# Minibinder variants against a bacterial DUF4920 domain-containing protein

Target sequence: MKRFVLFLLLSVVFIFNSHSQEGVKYGKKLVLKEKTQISELFKNPKKYVGKTVQVEGLIVKVCEKRGCWIDIVSDKEFEKIRLKVDDGVIVFPMEEKGKKIIAEGVFEALVYTKEDLIEQGEHMAKEYGTKFDPKTITKGKTEYRLKGLGAVVN

Starting binder, 75 residues: DLAEVLREEVRRSGEAQEILRAYQKLRREGNNMEAKRNFNRQMNAFFRRLRQRLKDQYSRQEFWAQADMLRDELQ

Predicted starting complex, target first:
Amino acid sequence: MKRFVLFLLLSVVFIFNSHSQEGVKYGKKLVLKEKTQISELFKNPKKYVGKTVQVEGLIVKVCEKRGCWIDIVSDKEFEKIRLKVDDGVIVFPMEEKGKKIIAEGVFEALVYTKEDLIEQGEHMAKEYGTKFDPKTITKGKTEYRLKGLGAVVN
Amino acid sequence: DLAEVLREEVRRSGEAQEILRAYQKLRREGNNMEAKRNFNRQMNAFFRRLRQRLKDQYSRQEFWAQADMLRDELQ
């Protein structure tokens, strides 16, 4: 009788542990079987622009205002990628900062002219009451980010 | 706890404290973009050296994530 009760308790523990392994899901279900290293995206951006990729890493920043973007650190030191979603489609809570994420998104190249960057700088200064000197903008740039489709955060 | 280790190393380091003072000075002078650029460069160099001293205890990616978060917090 005591040995039978012990077996039942062990069975319950195993069932409970299986349920605790799933992460918090955001957006669409992940469908890609292979991950791409974030450093590979930056090394060969032309290969991946416009394509859906799956990445993993640690979340180091979450948008404080609407939770519509996160920063994920690369496998390469001092490198990170922003994953952005449309407002209201996915909302990442601040509590996800510091956690592991597996995310799928479209790798995007955002091309900004010098004039685009000056306009952005003037807009940000007006909106947030900060200083901006347009003379500090001397050339355009290309930024890379993920348009987020789905994620699992553990 | 790596986050606490990094905070203590920054607190007790004369080098890190000089970087912080230089950042604050440039901010007071209105040189916000220069302050941020210099702070990020100098603090990343400080954390790179610290990681080499601590490498057997923490993975590179874990260290980088915690260092990035602390650097942002100190700004």

The site on this DUF4920 domain-containing protein combined a nonpolar strand surface (L58, V60, V73) with a loop carrying E77 and F78, bordered by K61, K80 and K97. In the starting binder, N44 and R48 of helix 3 rested against target F78. Helix 4 laid W64, A65 and M69 across the site, while its D68 and D72 formed salt bridges with target K80 and K61, respectively.

All structures and binding outcomes here were computed from models, and none was measured. Each mutant was compared with the baseline, meaning the best design up to that point.

## Helices 3 and 4 around target F78

The first mutant carried W to I at position 64, and its predicted affinity fell far below that of the starting design. The tryptophan had lain against target V73, E77 and F78 and hydrogen bonded to the E79 backbone. With isoleucine the binder could not be placed reliably, perhaps because a short, branched side chain could not cover that surface.

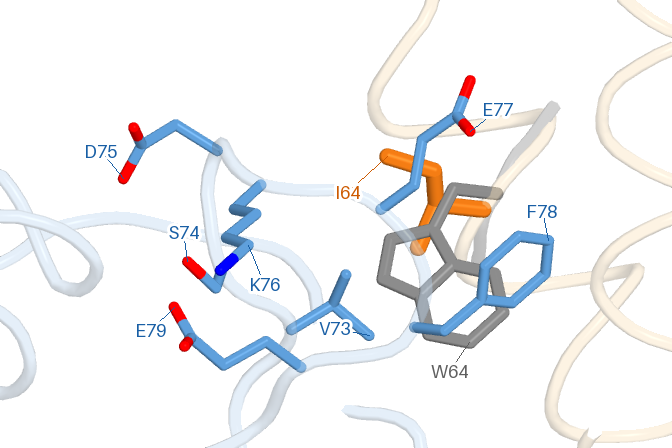
W to I at position 64, with the old side chain in gray, the new one in orange and target residues V73 through E79 in blue. These views use one predicted model apiece and draw its polar contacts as dashes; the text follows the consensus of the predictions, so the two can differ.

With N to F at position 44, the design ended up a much weaker binder in the prediction. The asparagine had leaned on target F78, and the mutant had no dependable docking arrangement. A bulky ring may have crowded F78 instead of stacking with it.

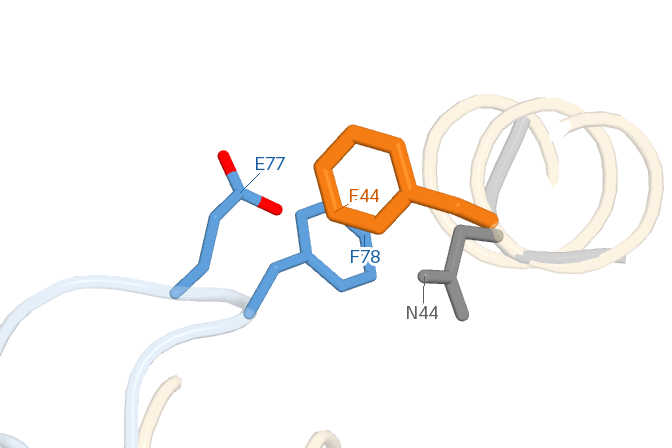
N to F at position 44, overlaid on the earlier pose beside target E77 and F78.

The next change was N to R at position 44, and the modelled hold on the target was far looser. No trustworthy complex remained to show what became of the F78 contact. Like phenylalanine, arginine is much larger than asparagine, which suggested limited room.

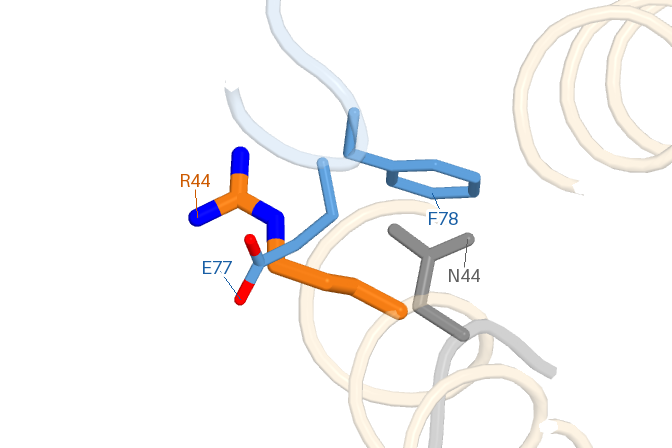
N to R at position 44, near target E77 and F78.

Swapping W to K at position 64 left a binder expected to be much weaker. Its placement was uncertain. Lysine might in principle have paired with target E77, but a flexible, charged chain was probably a poor substitute for a ring against F78.

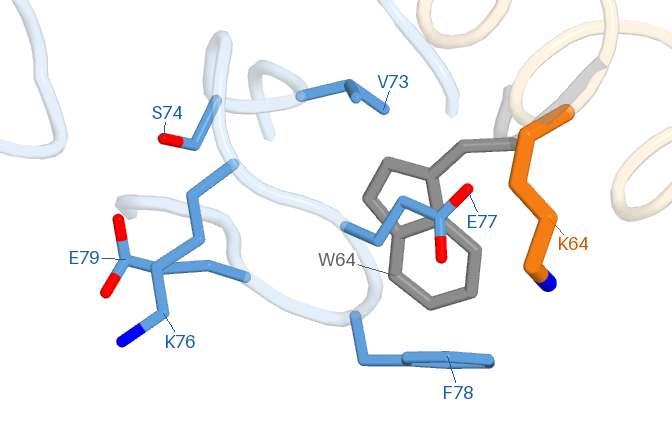
W to K at position 64, with target V73, E77, F78 and E79.

## The binder loop before helix 3

Once N to W at position 31 was made, the predicted interaction was strengthened. The asparagine had made no lasting contact, whereas the tryptophan lay against target K131, and binder E29 and G30 gained backbone hydrogen bonds to that residue. An indole suits the long hydrocarbon stem of lysine and may have held the two loops together. This mutant became the baseline.

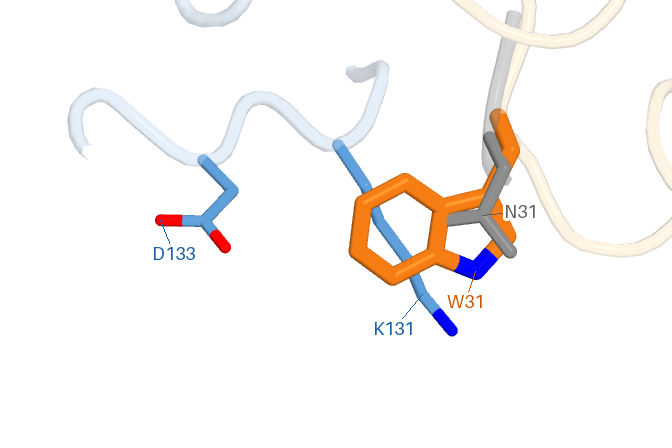
N to W at position 31 near target K131 and D133, with the old binder overlaid on the new pose.

Under W to Y at position 31, R to H at position 37 and E to L at position 62, the computed interface became neither stronger nor weaker. Tyrosine only grazed target T130 and K131, position 37 stayed clear of the target, and position 62 brushed L58 as before. The contacts did not explain why lighter packing at 31 carried no net cost. The baseline stayed unchanged.

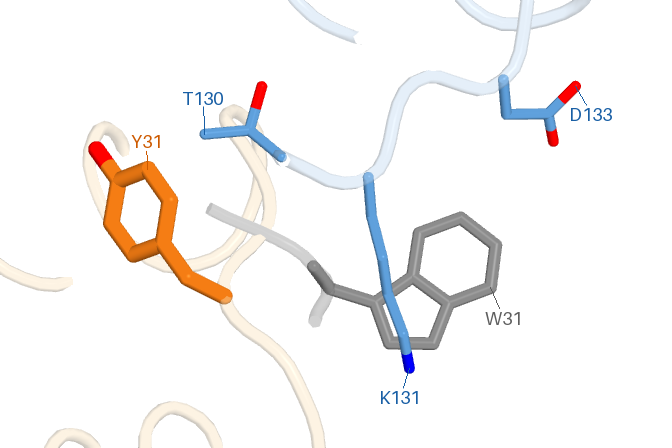
W to Y at position 31, beside target T130, K131 and D133.

## The helical face and the target's charged rim

For N to E at position 44, affinity in silico declined steeply relative to the baseline. The asparagine's contact with target F78 gave way to an unresolved binding mode. A negative charge near the acidic E77 loop may have been hard to accommodate in this background.

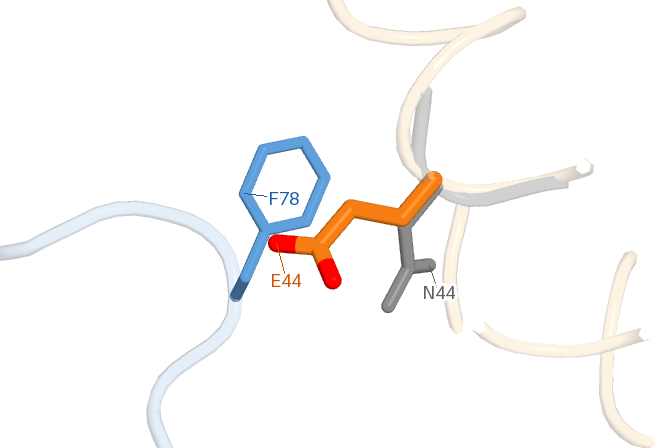
N to E at position 44, superimposed on the earlier pose at target F78.

With W to Y at position 64, the binder came out far weaker by prediction. No convincing bound arrangement emerged. Tyrosine is aromatic but smaller, and this baseline may have depended on tryptophan's reach to target V73 and the E79 backbone.

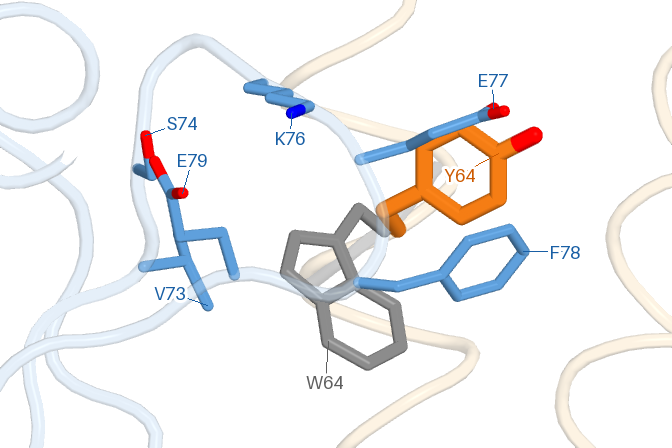
W to Y at position 64, overlaid on the earlier pose with target V73, E77, F78 and E79.

Another mutant had R to W at position 48, and its computed grip was much looser. In the baseline, the arginine both contacted target F78 and formed a salt bridge with E77. The mutant could not be positioned with confidence, plausibly because tryptophan removed the charge pairing and added rigid bulk.

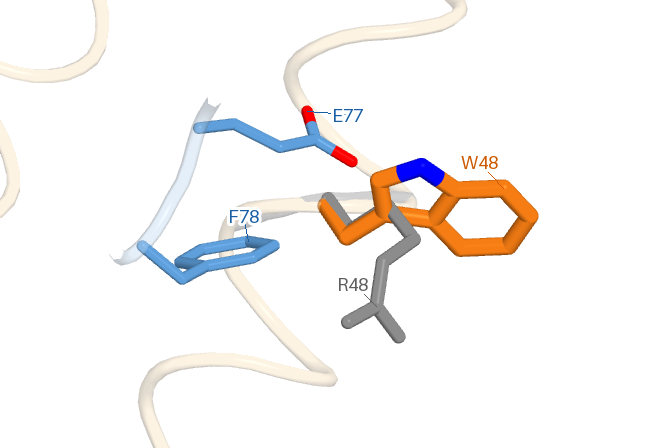
R to W at position 48, set on the earlier pose next to target E77 and F78.

Introducing E to H at position 29, Q to E at position 61 and D to F at position 72 left a much poorer predicted binder. Previously, E29 had made a backbone hydrogen bond to target K131, Q61 had skimmed a patch including target E56 and D75, and D72 had paired with target K61. The new complex was unreliable. Acid repulsion or the missing salt bridge could have contributed, but no replacement was isolated.

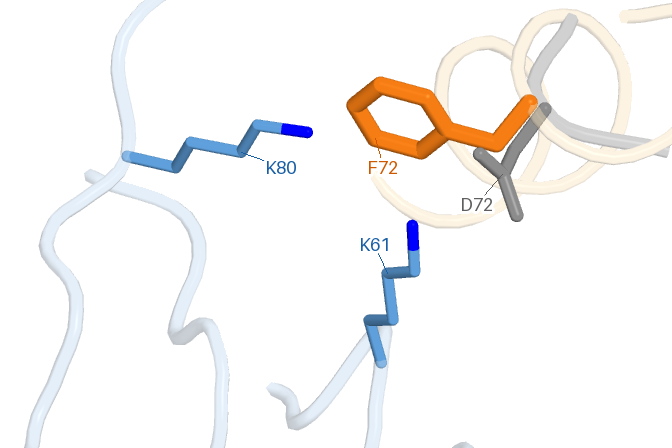
D to F at position 72, overlaid on the earlier pose by target K61 and K80.

Once E to V at position 29, R to Y at position 37 and R to S at position 48 were made, the modelled interaction was severely undermined. The binder found no well-defined position. Serine could not reproduce arginine's salt bridge to target E77, a plausible cause, although the replacements at 29, beside target K131, and at the noncontacting 37 could not be excluded.

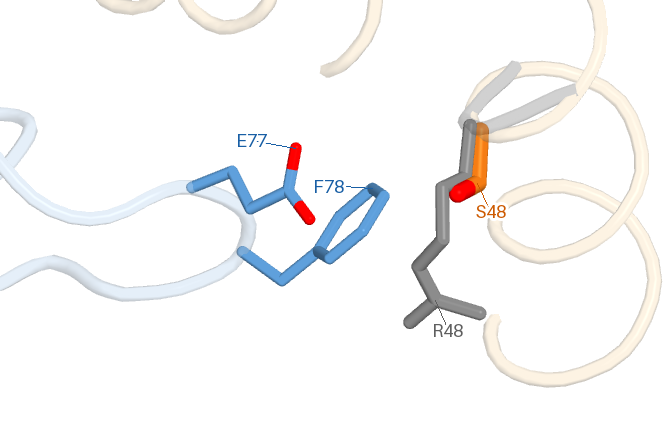
R to S at position 48, superimposed on the earlier pose with target E77 and F78.

Under R to N at position 37, D to I at position 68 and R to K at position 71, the predicted interface became stronger. Position 68 traded its salt bridge with target K80 for nonpolar contact with V60 and F78. R71 had held a positive charge near target K80, whereas K71 made no persistent contact, and position 37 remained away from the target.

Elsewhere, binder W31 reached target F132 and binder F47 met F78, while binder R60 lost its packing on E77 and W64 lost its V73 contact and E79 hydrogen bond. Better hydrophobic burial and less repulsion may together have outweighed those losses. All three replacements entered the baseline.

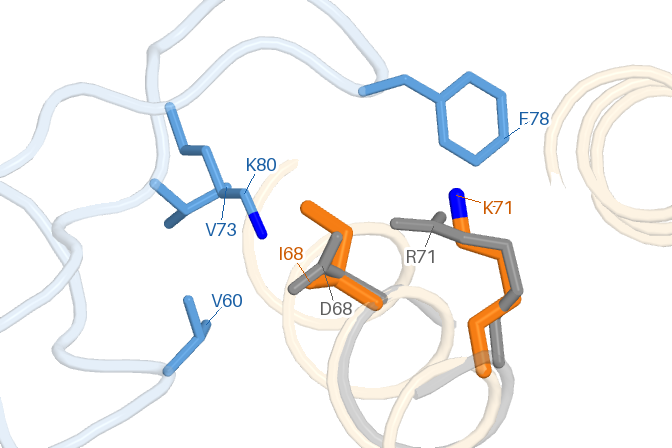
D to I at position 68 and R to K at position 71, with target V60, V73, F78 and K80.

## The center and edges of the interface

With F to Y at position 47, Q to D at position 61 and D to E at position 72, computed affinity dropped far below the baseline. Positions 47 and 68 both lost contact with target F78, and D61 only brushed the surface where glutamine had rested on L58 and V73. E72 formed salt bridges with target K61 and K80, where aspartate had just grazed K61, but these apparently could not offset the lost packing.

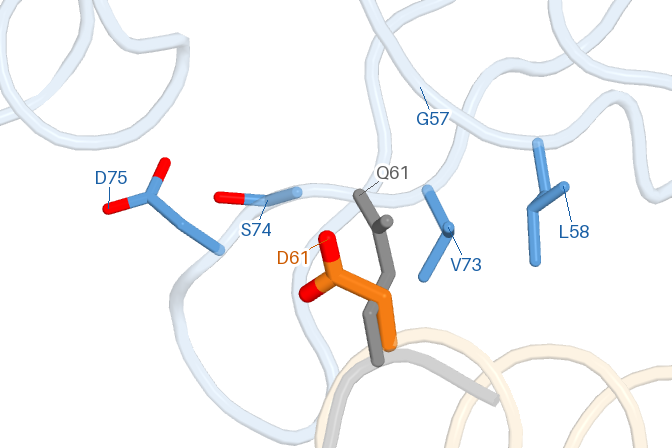
Q to D at position 61, with target G57, L58, V73, S74 and D75.

Given D to G at position 1, W to F at position 31 and N to E at position 44, the design ended up a weaker predicted binder. F31 sat on target T130 instead of K131 and F132. The backbone hydrogen bonds to K131 disappeared, as did binder N32's contact with T130. Position 1 remained free, E44 still touched target F78, and binder M69 gained contact with G98, so the disturbed loop seemed the likeliest cause. The mutant was set aside.

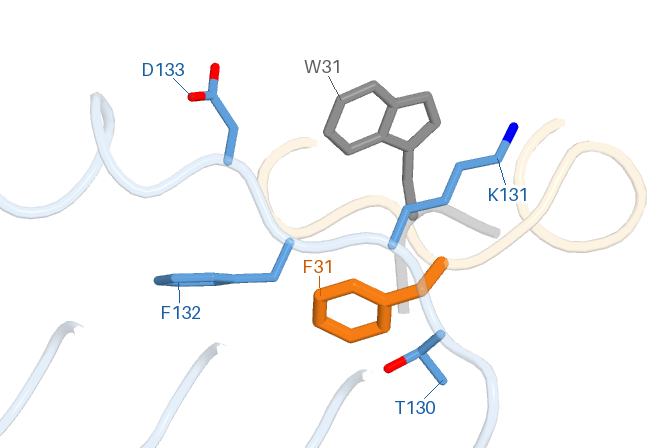
W to F at position 31, beside target T130 through D133.

The next changes were N to E at position 44, W to Y at position 64 and K to M at position 71, and the predicted hold was tighter. E44 kept its contact with target F78, Y64 still covered E77 and F78, and the previously free position 71 now lightly touched F78. Binder R60 gained a salt bridge with E77, A67 met F78 and M69 met G98, although Q61 left V73.

This mutant became the baseline. Its replacements at 44 and 64 had each been very damaging alone in an earlier background. The more nonpolar surroundings provided by I68 and M71 may have made them acceptable, but no single replacement could be credited.

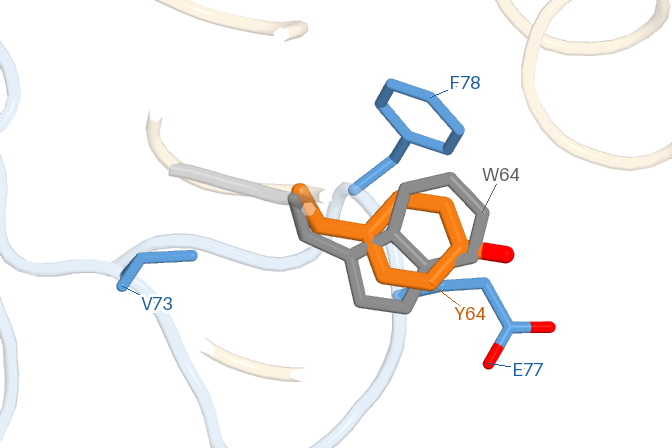
W to Y at position 64, with target V73, E77 and F78.

Swapping D to Y at position 72 left a binder predicted to be about equally good. The salt bridge to target K61 gave way to packing against target V60, K61 and K80 and a hydrogen bond to target D71, while binder Q61 lost contact with L58. The gains and losses seemed to cancel, and the baseline kept aspartate.

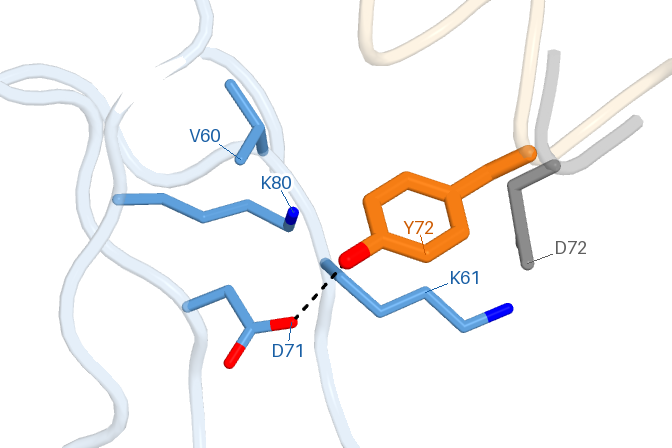
D to Y at position 72, among target V60, K61, D71 and K80.

Once E to W at position 29, Q to M at position 61 and Y to L at position 64 were made, the computed interaction was greatly weakened. The old residues had engaged target K131, L58 and the E77–F78 pair, respectively, and the mutant gave no credible complex. Losing the ring at 64 fitted the isoleucine and lysine results, though the other replacements may have shared the blame. None was kept.

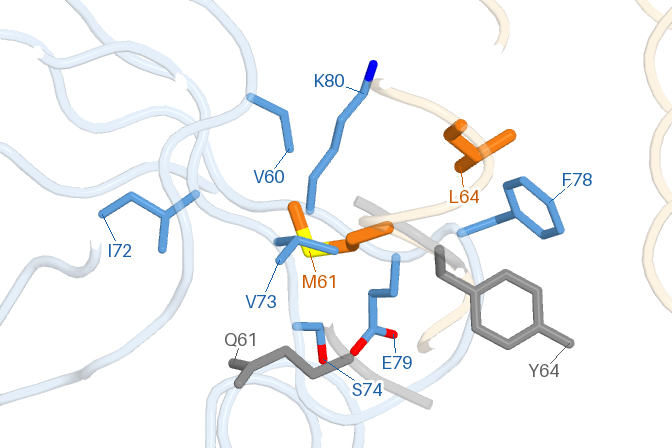
Q to M at position 61 and Y to L at position 64, overlaid on the earlier pose near target V60, V73, F78 and K80.

## The whole interface

The best design ranked far above the start in predicted binding and differed from it by carrying W31, N37, E44, Y64, I68 and M71.

Final sequence: DLAEVLREEVRRSGEAQEILRAYQKLRREGWNMEAKNNFNRQMEAFFRRLRQRLKDQYSRQEFYAQAIMLMDELQ

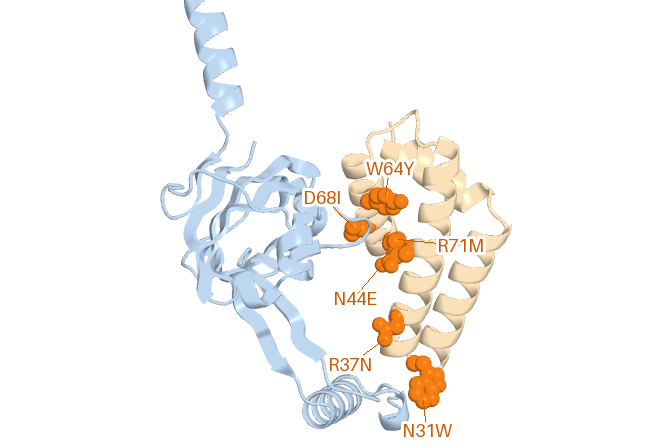
The final complex, with the target in pale blue, the binder in pale orange and side chains that differ from the start as orange spheres.

The predictions favored a binder that surrounded target F78, using an aromatic ring at 64, phenylalanine at 47, alanine at 67 and a nonpolar side chain such as isoleucine at 68. Binder R48 and R60 paired with target E77, while Q61, A65 and M69 covered the strand surface at target L58 and V60. Tryptophan at 31 added a second anchor at target K131 and F132, supported by neighboring backbone hydrogen bonds. Position 72 accepted either aspartate or tyrosine, and the best design had no positive charge at 71 to face target K80.

The predictions disfavored nonaromatic residues at 64, large ones such as phenylalanine or arginine at 44, loss of arginine at 48, and extra salt bridges that came with poorer packing on F78. E44 and Y64 were favored only in combination with other replacements, so their value appeared to depend on the surrounding interface.